Designing a nanobody against the copper chaperone CopZ

The target is the copper chaperone CopZ from Actinomycetes: MSTTNLHVQGLTCNHCVMTVTKAVAAVPGVSAVSIDLVPHGTSTVHVDGDEAQAADVTAAITAAGYSVTD

The starting nanobody, numbered sequentially along its chain: QVQLQESGGGLVQPGGSLRLSCAASGSISYILAMGWYRQVPGKERELVATIDDDGSTDFADSARGRFTISRGNAKNTVYLQMNNLKPEDTAVYYCWSLVEGELYSFTWGQGTQVTVSS

A model of the two together, with the target as the first chain:
């Protein structure tokens, strides 16, 4: 299984985490999502899944209203 | 580490009802949300229902009005009541959870088969 790590700006609270996590979990091929929350900083979103494409995950997070860096 | 165990799936006739149960166990700090996905073989998974820690619920359009979701008193268990089932509801139903701990973790269980057929 592969893991994708994405750096996401703007996560501050439980609602932000829930929004991003639901959006990423809906992406085809995702088997798990975890988030290392750094409020007001750069949080790391860990995405597991062999078929999950980083571009699709990035698009899901951006559509939810949060910036992905790197 | 959170483990999810689904139960309650089975074979039912169109128009029938089933109640799915899911229990979370393991190292649980705080469950922010629980819910259900379903997957038909060869198709993408569909988010069916969500219940948050404050009791707010949300449903996919395909389930709205026919399904209800609730949590048990201990808040480590979630139930999906499925009414007026249709053949297109046939799928493997997965319980999922979002848990606040060292990391925020979203996982889902092994799944339970629901088959709606005459």
């Amino acid at each position: 299984m592969s893991t994708t790590n994405l750096h996401v700006q703007g996560l501050t609270c439980n609602h932000c985490v829930m929004t991003v996590t639901k959006a990423v979990a809906a992406v085809p091929g995702v088997s798990a999502v975890s988030i290392d929350l750094v409020p007001h900083g750069t949080s790391t979103v860990h995405v597991d899944g062999d078929e999950a494409q980083a571009a699709d995950v990035t698009a899901a997070i951006t559509a939810a209203g949060y910036s992905v860096t790197d | 580490q959170v483990q999810l165990q689904e139960s309650g799936g089975g074979l039912v006739q169109p128009g029938g009802s089933l109640r799915l149960s899911c229990a979370a166990s393991g190292s649980i700090s705080y469950i922010l949300a629980m819910g259900w996905y379903r997957q038909v073989p060869g198709k993408e998974r569909e988010l069916v229902a969500t219940i948050d820690d404050d009791g707010s619920t949300d449903f996919a359009d395909s389930a709205r009005g026919r399904f209800t979701i609730s949590r048990g008193n201990a808040k480590n268990t979630v139930y999906l009541q499925m009414n007026n089932l249709k053949p297109e509801d046939t799928a493997v139903y997965y319980c999922w959870s979002l848990v606040e701990g060292e990391l925020y973790s979203f996982t889902w269980g092994q799944g339970t088969q629901v088959t709606v057929s005459s």

All structures and changes in binding here are computed predictions, not measurements.

The first step is L98F/Y104E/F106W, all in CDR3. L98 rests on the target's M18 and T21, Y104 hydrogen-bonds to its N14 and lies against V17 and L37, and F106 covers its T21, A25 and V33. Computed binding goes down sharply, and no reliable complex emerges. Burying a charge or crowding the interface with larger rings could each be responsible.

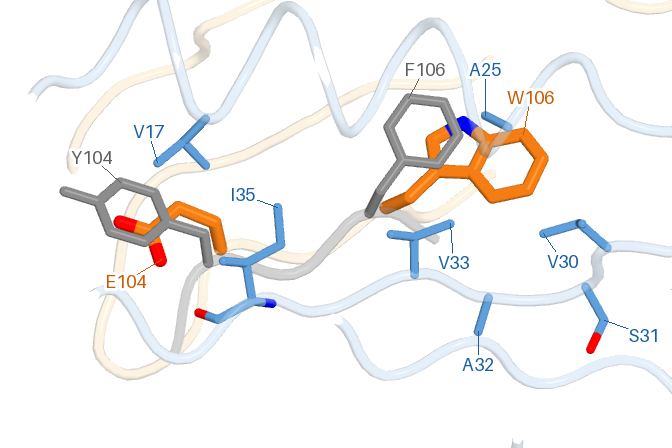
Y104E and F106W near target V17, A25, V33 and I35, with old side chains gray, new ones orange and target residues blue. Only one of the repeated predictions is pictured each time, with dashes for its possible hydrogen bonds; the discussion ignores those that don't recur across predictions.

Next comes E100L/L103R/S105R. E100 and S105 only graze the target, while L103 lies along its strand at S34, I35 and D36. Predicted binding is essentially unchanged, so the parent stays. R103 forms a salt bridge with target D36, but the framework's R45 and W108 lose contacts, perhaps offsetting it.

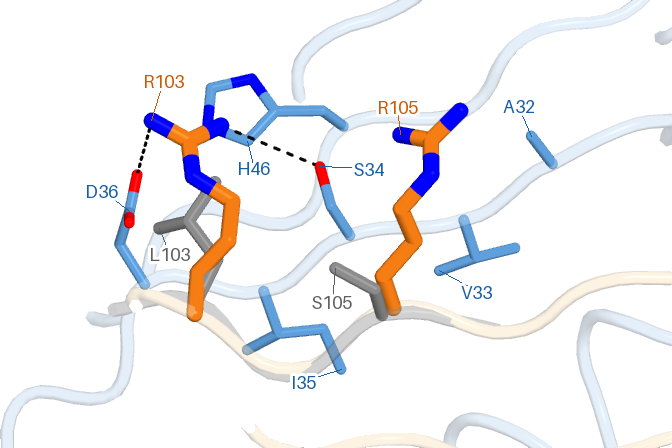
L103R and S105R beside target S34, D36 and H46.

A33G/L103R/F106M pairs the same arginine with mutations at A33, a CDR1 residue with no lasting contact, and F106, which sits on target T21, A25 and V33. This is predicted to improve binding and becomes the parent. R103 bonds to target S34 and D36. M106 trades target A25 for A32 and keeps the backbone hydrogen bond to V33, while the binder's W96 settles onto target M18 and T21. Charge pairing and a flexible hydrophobe may both contribute.

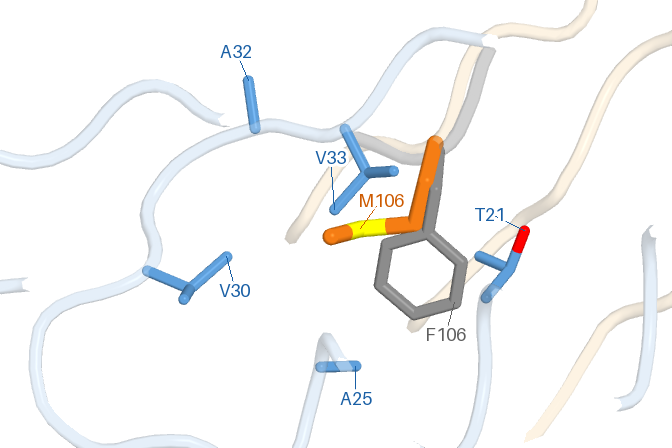
F106M among target T21, A25, A32 and V33.

W96V/E100L/R103H alters that tryptophan, which spans target M18, T21 and K22, along with the peripheral E100 and the arginine paired with target D36. The variant is inferior by the score. V96 seems too short to reach the helix, and H103, probably mostly uncharged, touches D36 without a salt bridge.

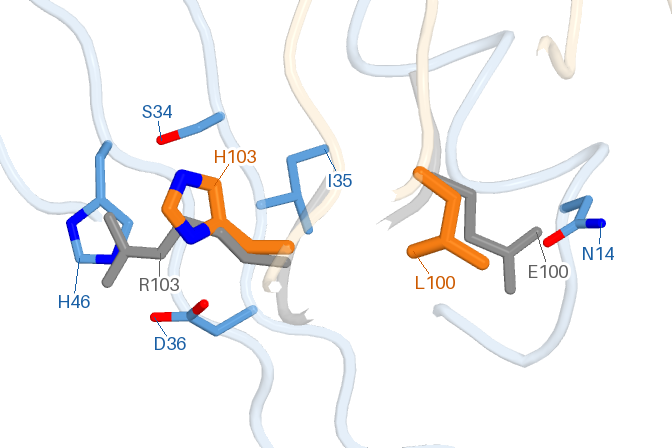
R103H and E100L with target N14, S34 and D36.

In L32V/S105Q, the CDR1 leucine starts against target N14 and V17, and the serine skims target V33 and S34. Computed binding goes up, and both mutations are carried forward. V32 keeps the N14 contact, and Q105 hydrogen-bonds to the backbone of target V33. Glutamine's longer reach may help, though its effect cannot be separated from the valine's.

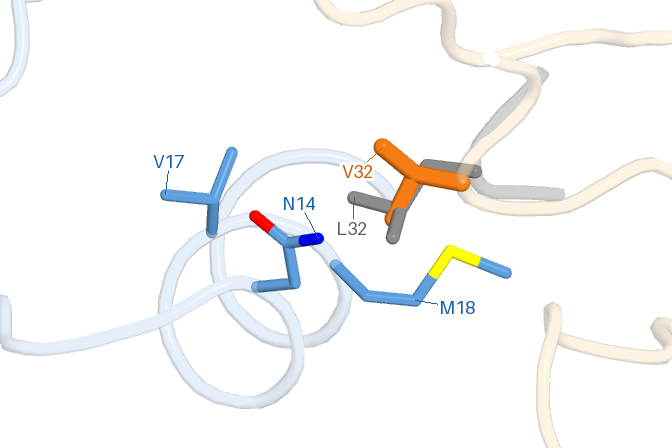
L32V next to target N14, V17 and M18.

R103K/Y104Q changes the neighbors that hold target S34 and D36 on one side and N14, V17 and L37 on the other. It is expected to hurt considerably. K103 keeps the salt bridge but not the S34 hydrogen bond. Q104 still pairs with the backbone of target I35, yet lets go of N14 and L37, suggesting that backbone pairing cannot make up for the tyrosine side chain.

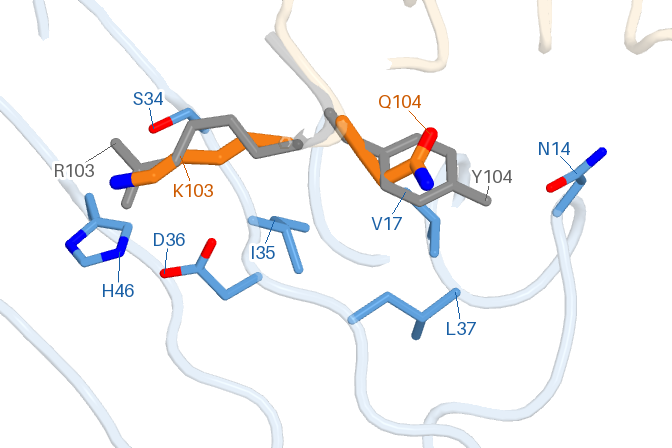
Y104Q and R103K facing target N14, V17, D36 and L37.

R103T/M106F replaces the partner of target D36 and returns phenylalanine to the site over target T21, A32 and V33. Computed binding goes down. F106 recovers its original contacts, but T103 hardly reaches the strand, and the binder's D58 loses a salt bridge to target K22. The missing charge pairs are a plausible cause.

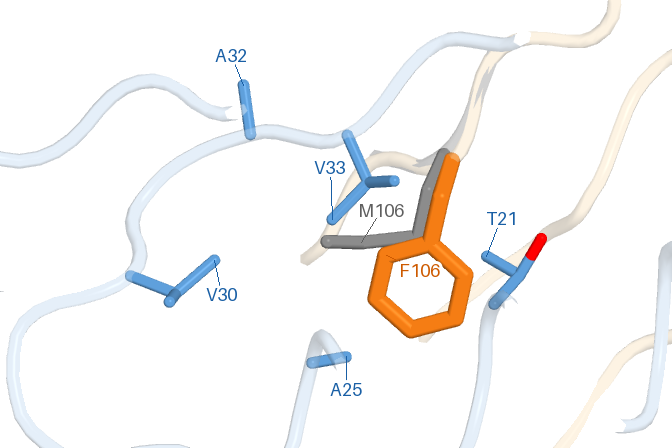
M106F against target T21, A25, A32 and V33.

The next step, V32N/G33D/R103S, takes the CDR1 residues on target N14 and near M18, plus the arginine at target D36. The result is far inferior by the score. D33 puts a charge against the hydrophobic target M18, S103 cannot form a salt bridge, and the binder's T50, D58 and W96 all release target K22. Any of these could be costly.

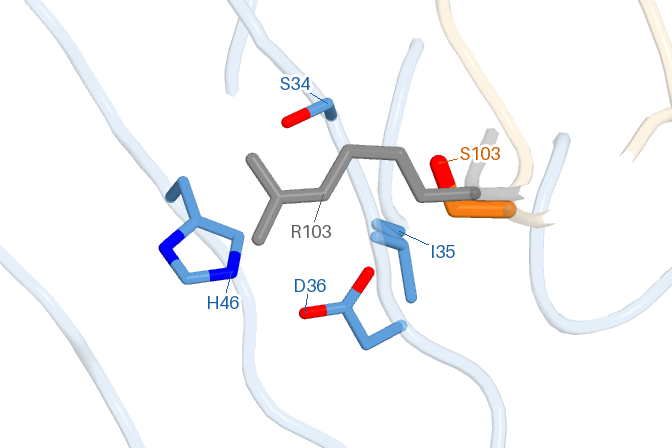
R103S alongside target S34, I35 and D36.

With T50P/D53Y/L98I, the old residues are a CDR2 threonine on target K22, an aspartate brushing target N14, and the leucine across target V17, M18 and T21. The mutations are predicted to impair binding severely. I98 misses V17, and the binder's D58 and M106 also lose contacts. Proline may distort the strand leading into CDR2, and branched isoleucine may fit the helix less well.

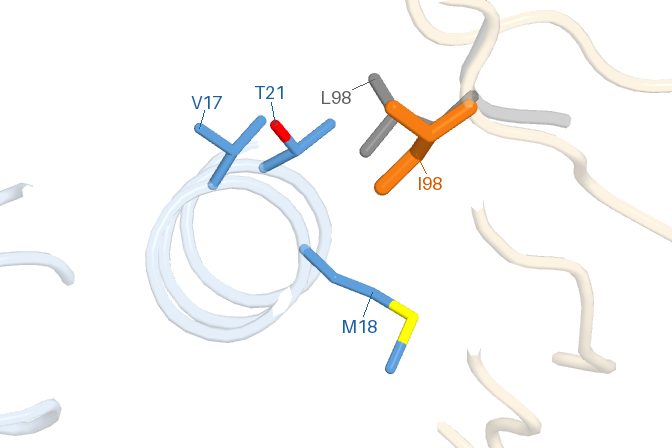
L98I over target V17, M18 and T21.

W96E/L98T makes two residues polar that together cover the target helix from V17 to K22. This is expected to hurt. E96 finds no stable partner, even with target K22 nearby, and T98 retains only M18. This face of the helix seems to prefer broad nonpolar cover.

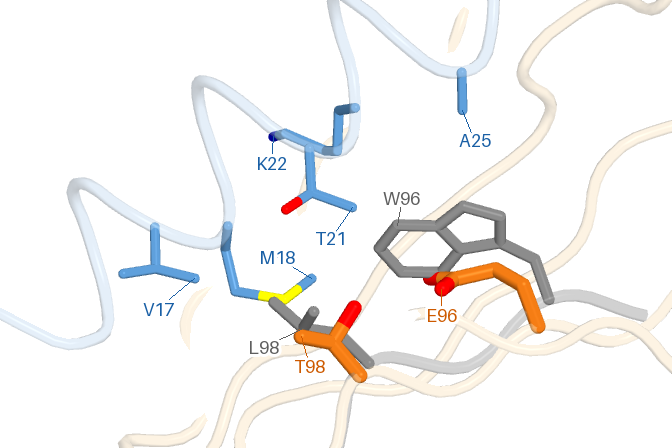
L98T and W96E by target V17, M18, T21 and K22.

G55I/R103T/M106F revisits the residues on target D36 and V33, adding a mutation at a CDR2 glycine that makes no lasting contact. Computed binding falls. I55 stays clear of the target, and the salt bridges to target D36 and K22 vanish as they did without it, which points to the shared pair of mutations.

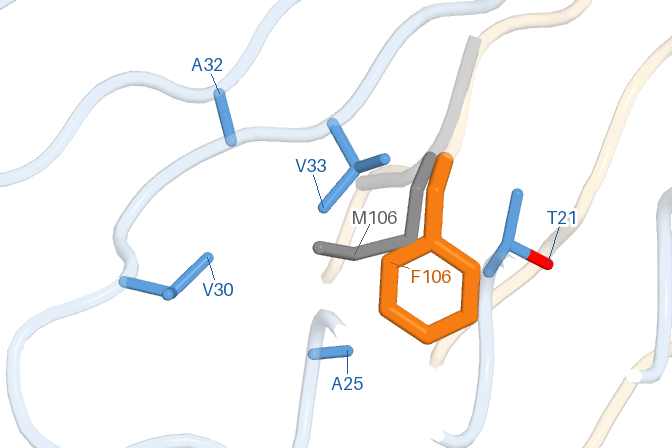
M106F with target T21, A25, V30 and V33.

G33A/D58N/Y104W involves the glycine near target M18, the aspartate paired with target K22, and the tyrosine bonded to target N14. It is predicted to impair binding greatly. W104 fills the tyrosine's site but lacks its N14 hydrogen bond, and neutral N58 leaves K22. A33 meets target M18 while W96 loses it, hinting at crowding. A large aromatic at 104 does not appear sufficient here.

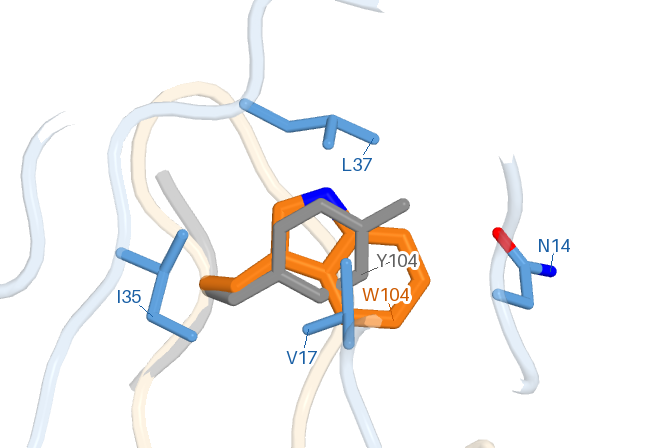
Y104W amid target N14, V17, I35 and L37.

In D52E/G101H/Q105H, D52 of CDR2 lies on target M18, G101 has no steady partner, and Q105 bonds to the backbone of target V33. The variant is superior by the score and becomes the parent. E52 reaches target H15 with a hydrogen bond, and the binder's V32 and T50 close onto M18. H101 stays off the target and H105 gives up the glutamine's bond, so glutamate's extra length is the likeliest explanation, though it is not tested alone.

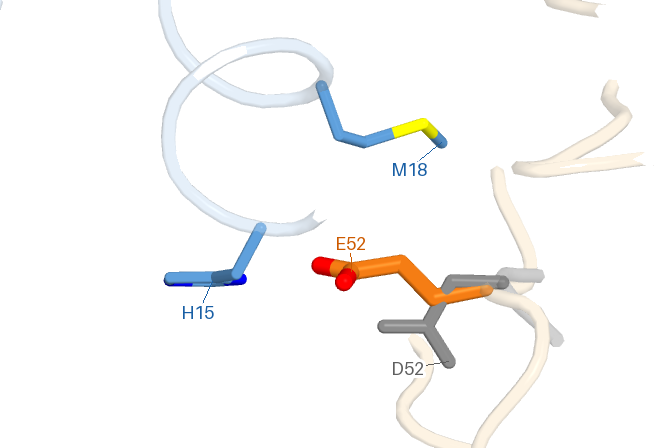
D52E beside target H15 and M18.

S29D/D58E changes a CDR1 serine away from the interface and lengthens the partner of target K22. Computed binding goes down. E58 keeps the salt bridge and D29 makes no stable contact, so the contacts do not explain the drop.

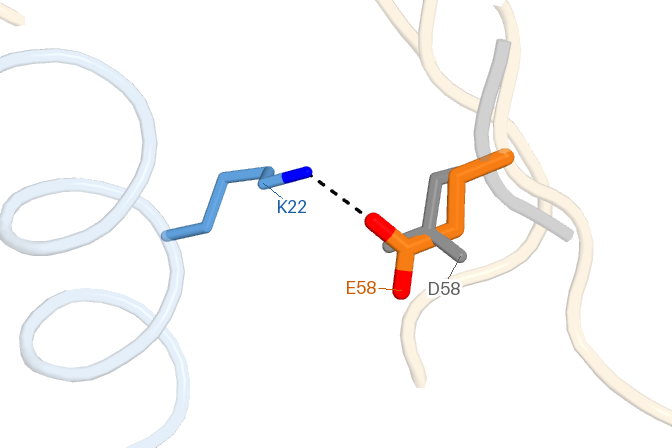
D58E and target K22.

D58L/R103Q/Y104E removes the charges facing target K22 and D36, together with the ring on target V17 and L37. It is expected to hurt badly, and no dependable binding arrangement is found. Losing charge pairing while setting a carboxylate against nonpolar residues is probably too much.

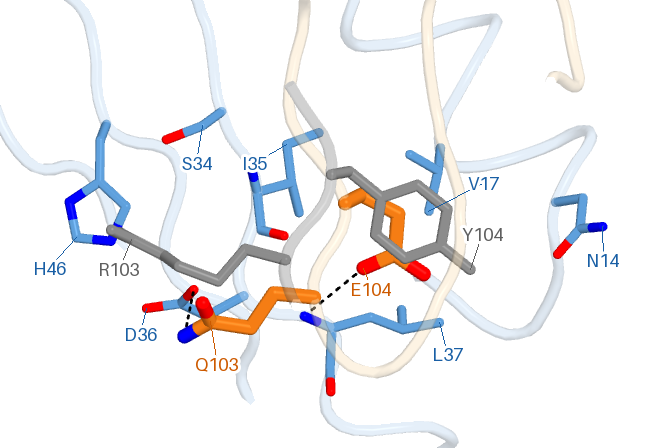
Y104E and R103Q near target V17, D36, L37 and H46.

E52A/L98D/Y104E alters the glutamate bonded to target H15 and the leucine and tyrosine that share target V17. The design is far inferior by the score, with a placement too uncertain to read. The new acids would face a hydrophobic patch, where shedding their water is likely expensive.

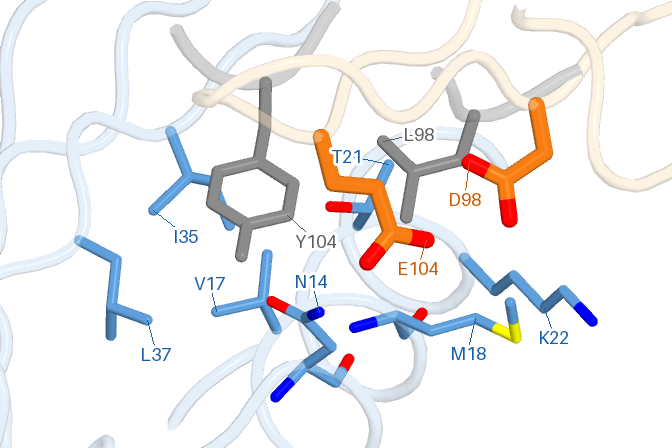
Y104E and L98D around target V17, M18, T21 and L37.

V32A/M34E/D53I changes a valine on target N14 and M18, a CDR1 methionine with no stable target contact, and an aspartate now hydrogen-bonded to target N14. Computed binding drops steeply. The binder's A32 bonds to N14 through its backbone but leaves M18, and I53 loses the aspartate's bond. Position 34 usually points into a nanobody's core, so glutamate there may also disturb the fold.

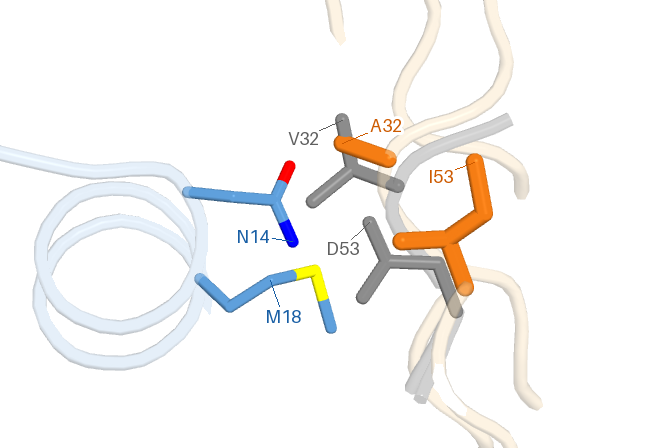
V32A and D53I next to target N14 and M18.

The best design overall carries L32V/A33G/D52E/G101H/L103R/S105H/F106M. It is predicted to bind far better than the start, with a confidently modelled interface: QVQLQESGGGLVQPGGSLRLSCAASGSISYIVGMGWYRQVPGKERELVATIEDDGSTDFADSARGRFTISRGNAKNTVYLQMNNLKPEDTAVYYCWSLVEHERYHMTWGQGTQVTVSS

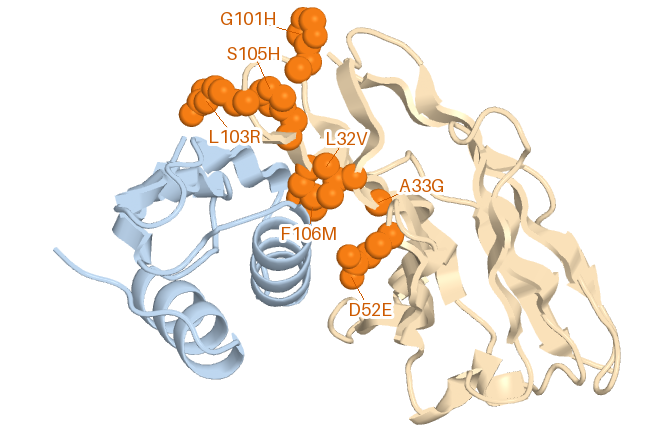
The final complex, with the target pale blue, the binder pale orange and side chains that differ from the start as orange spheres.

The predictions favor a binder that covers CopZ's helix with nonpolar side chains and pairs with its neighboring strand. Binder W96 and L98 carry the patch at target V17, M18, T21 and K22, with V32 and T50 alongside and a small glycine at 33. Y104 supplies a ring for target V17 and L37 and a hydrogen bond to N14. The backbones of 104 and 106 pair with target I35 and V33, with methionine the hydrophobe retained at 106. The framework's Y37, E44, R45 and W108 extend the interface over target A25, P28, V30 and S31.

Around this center, the predictions favor matched polar groups: binder arginine at 103 for target D36, S34 and H46, aspartate at 58 for K22, glutamate at 52 for H15, and aspartate at 53 for N14. They disfavor small or acidic residues at 96 and 98, any tested replacement of Y104, and loss of the charges at 58 and 103. Since every step combines mutations, these preferences for single positions remain inferences.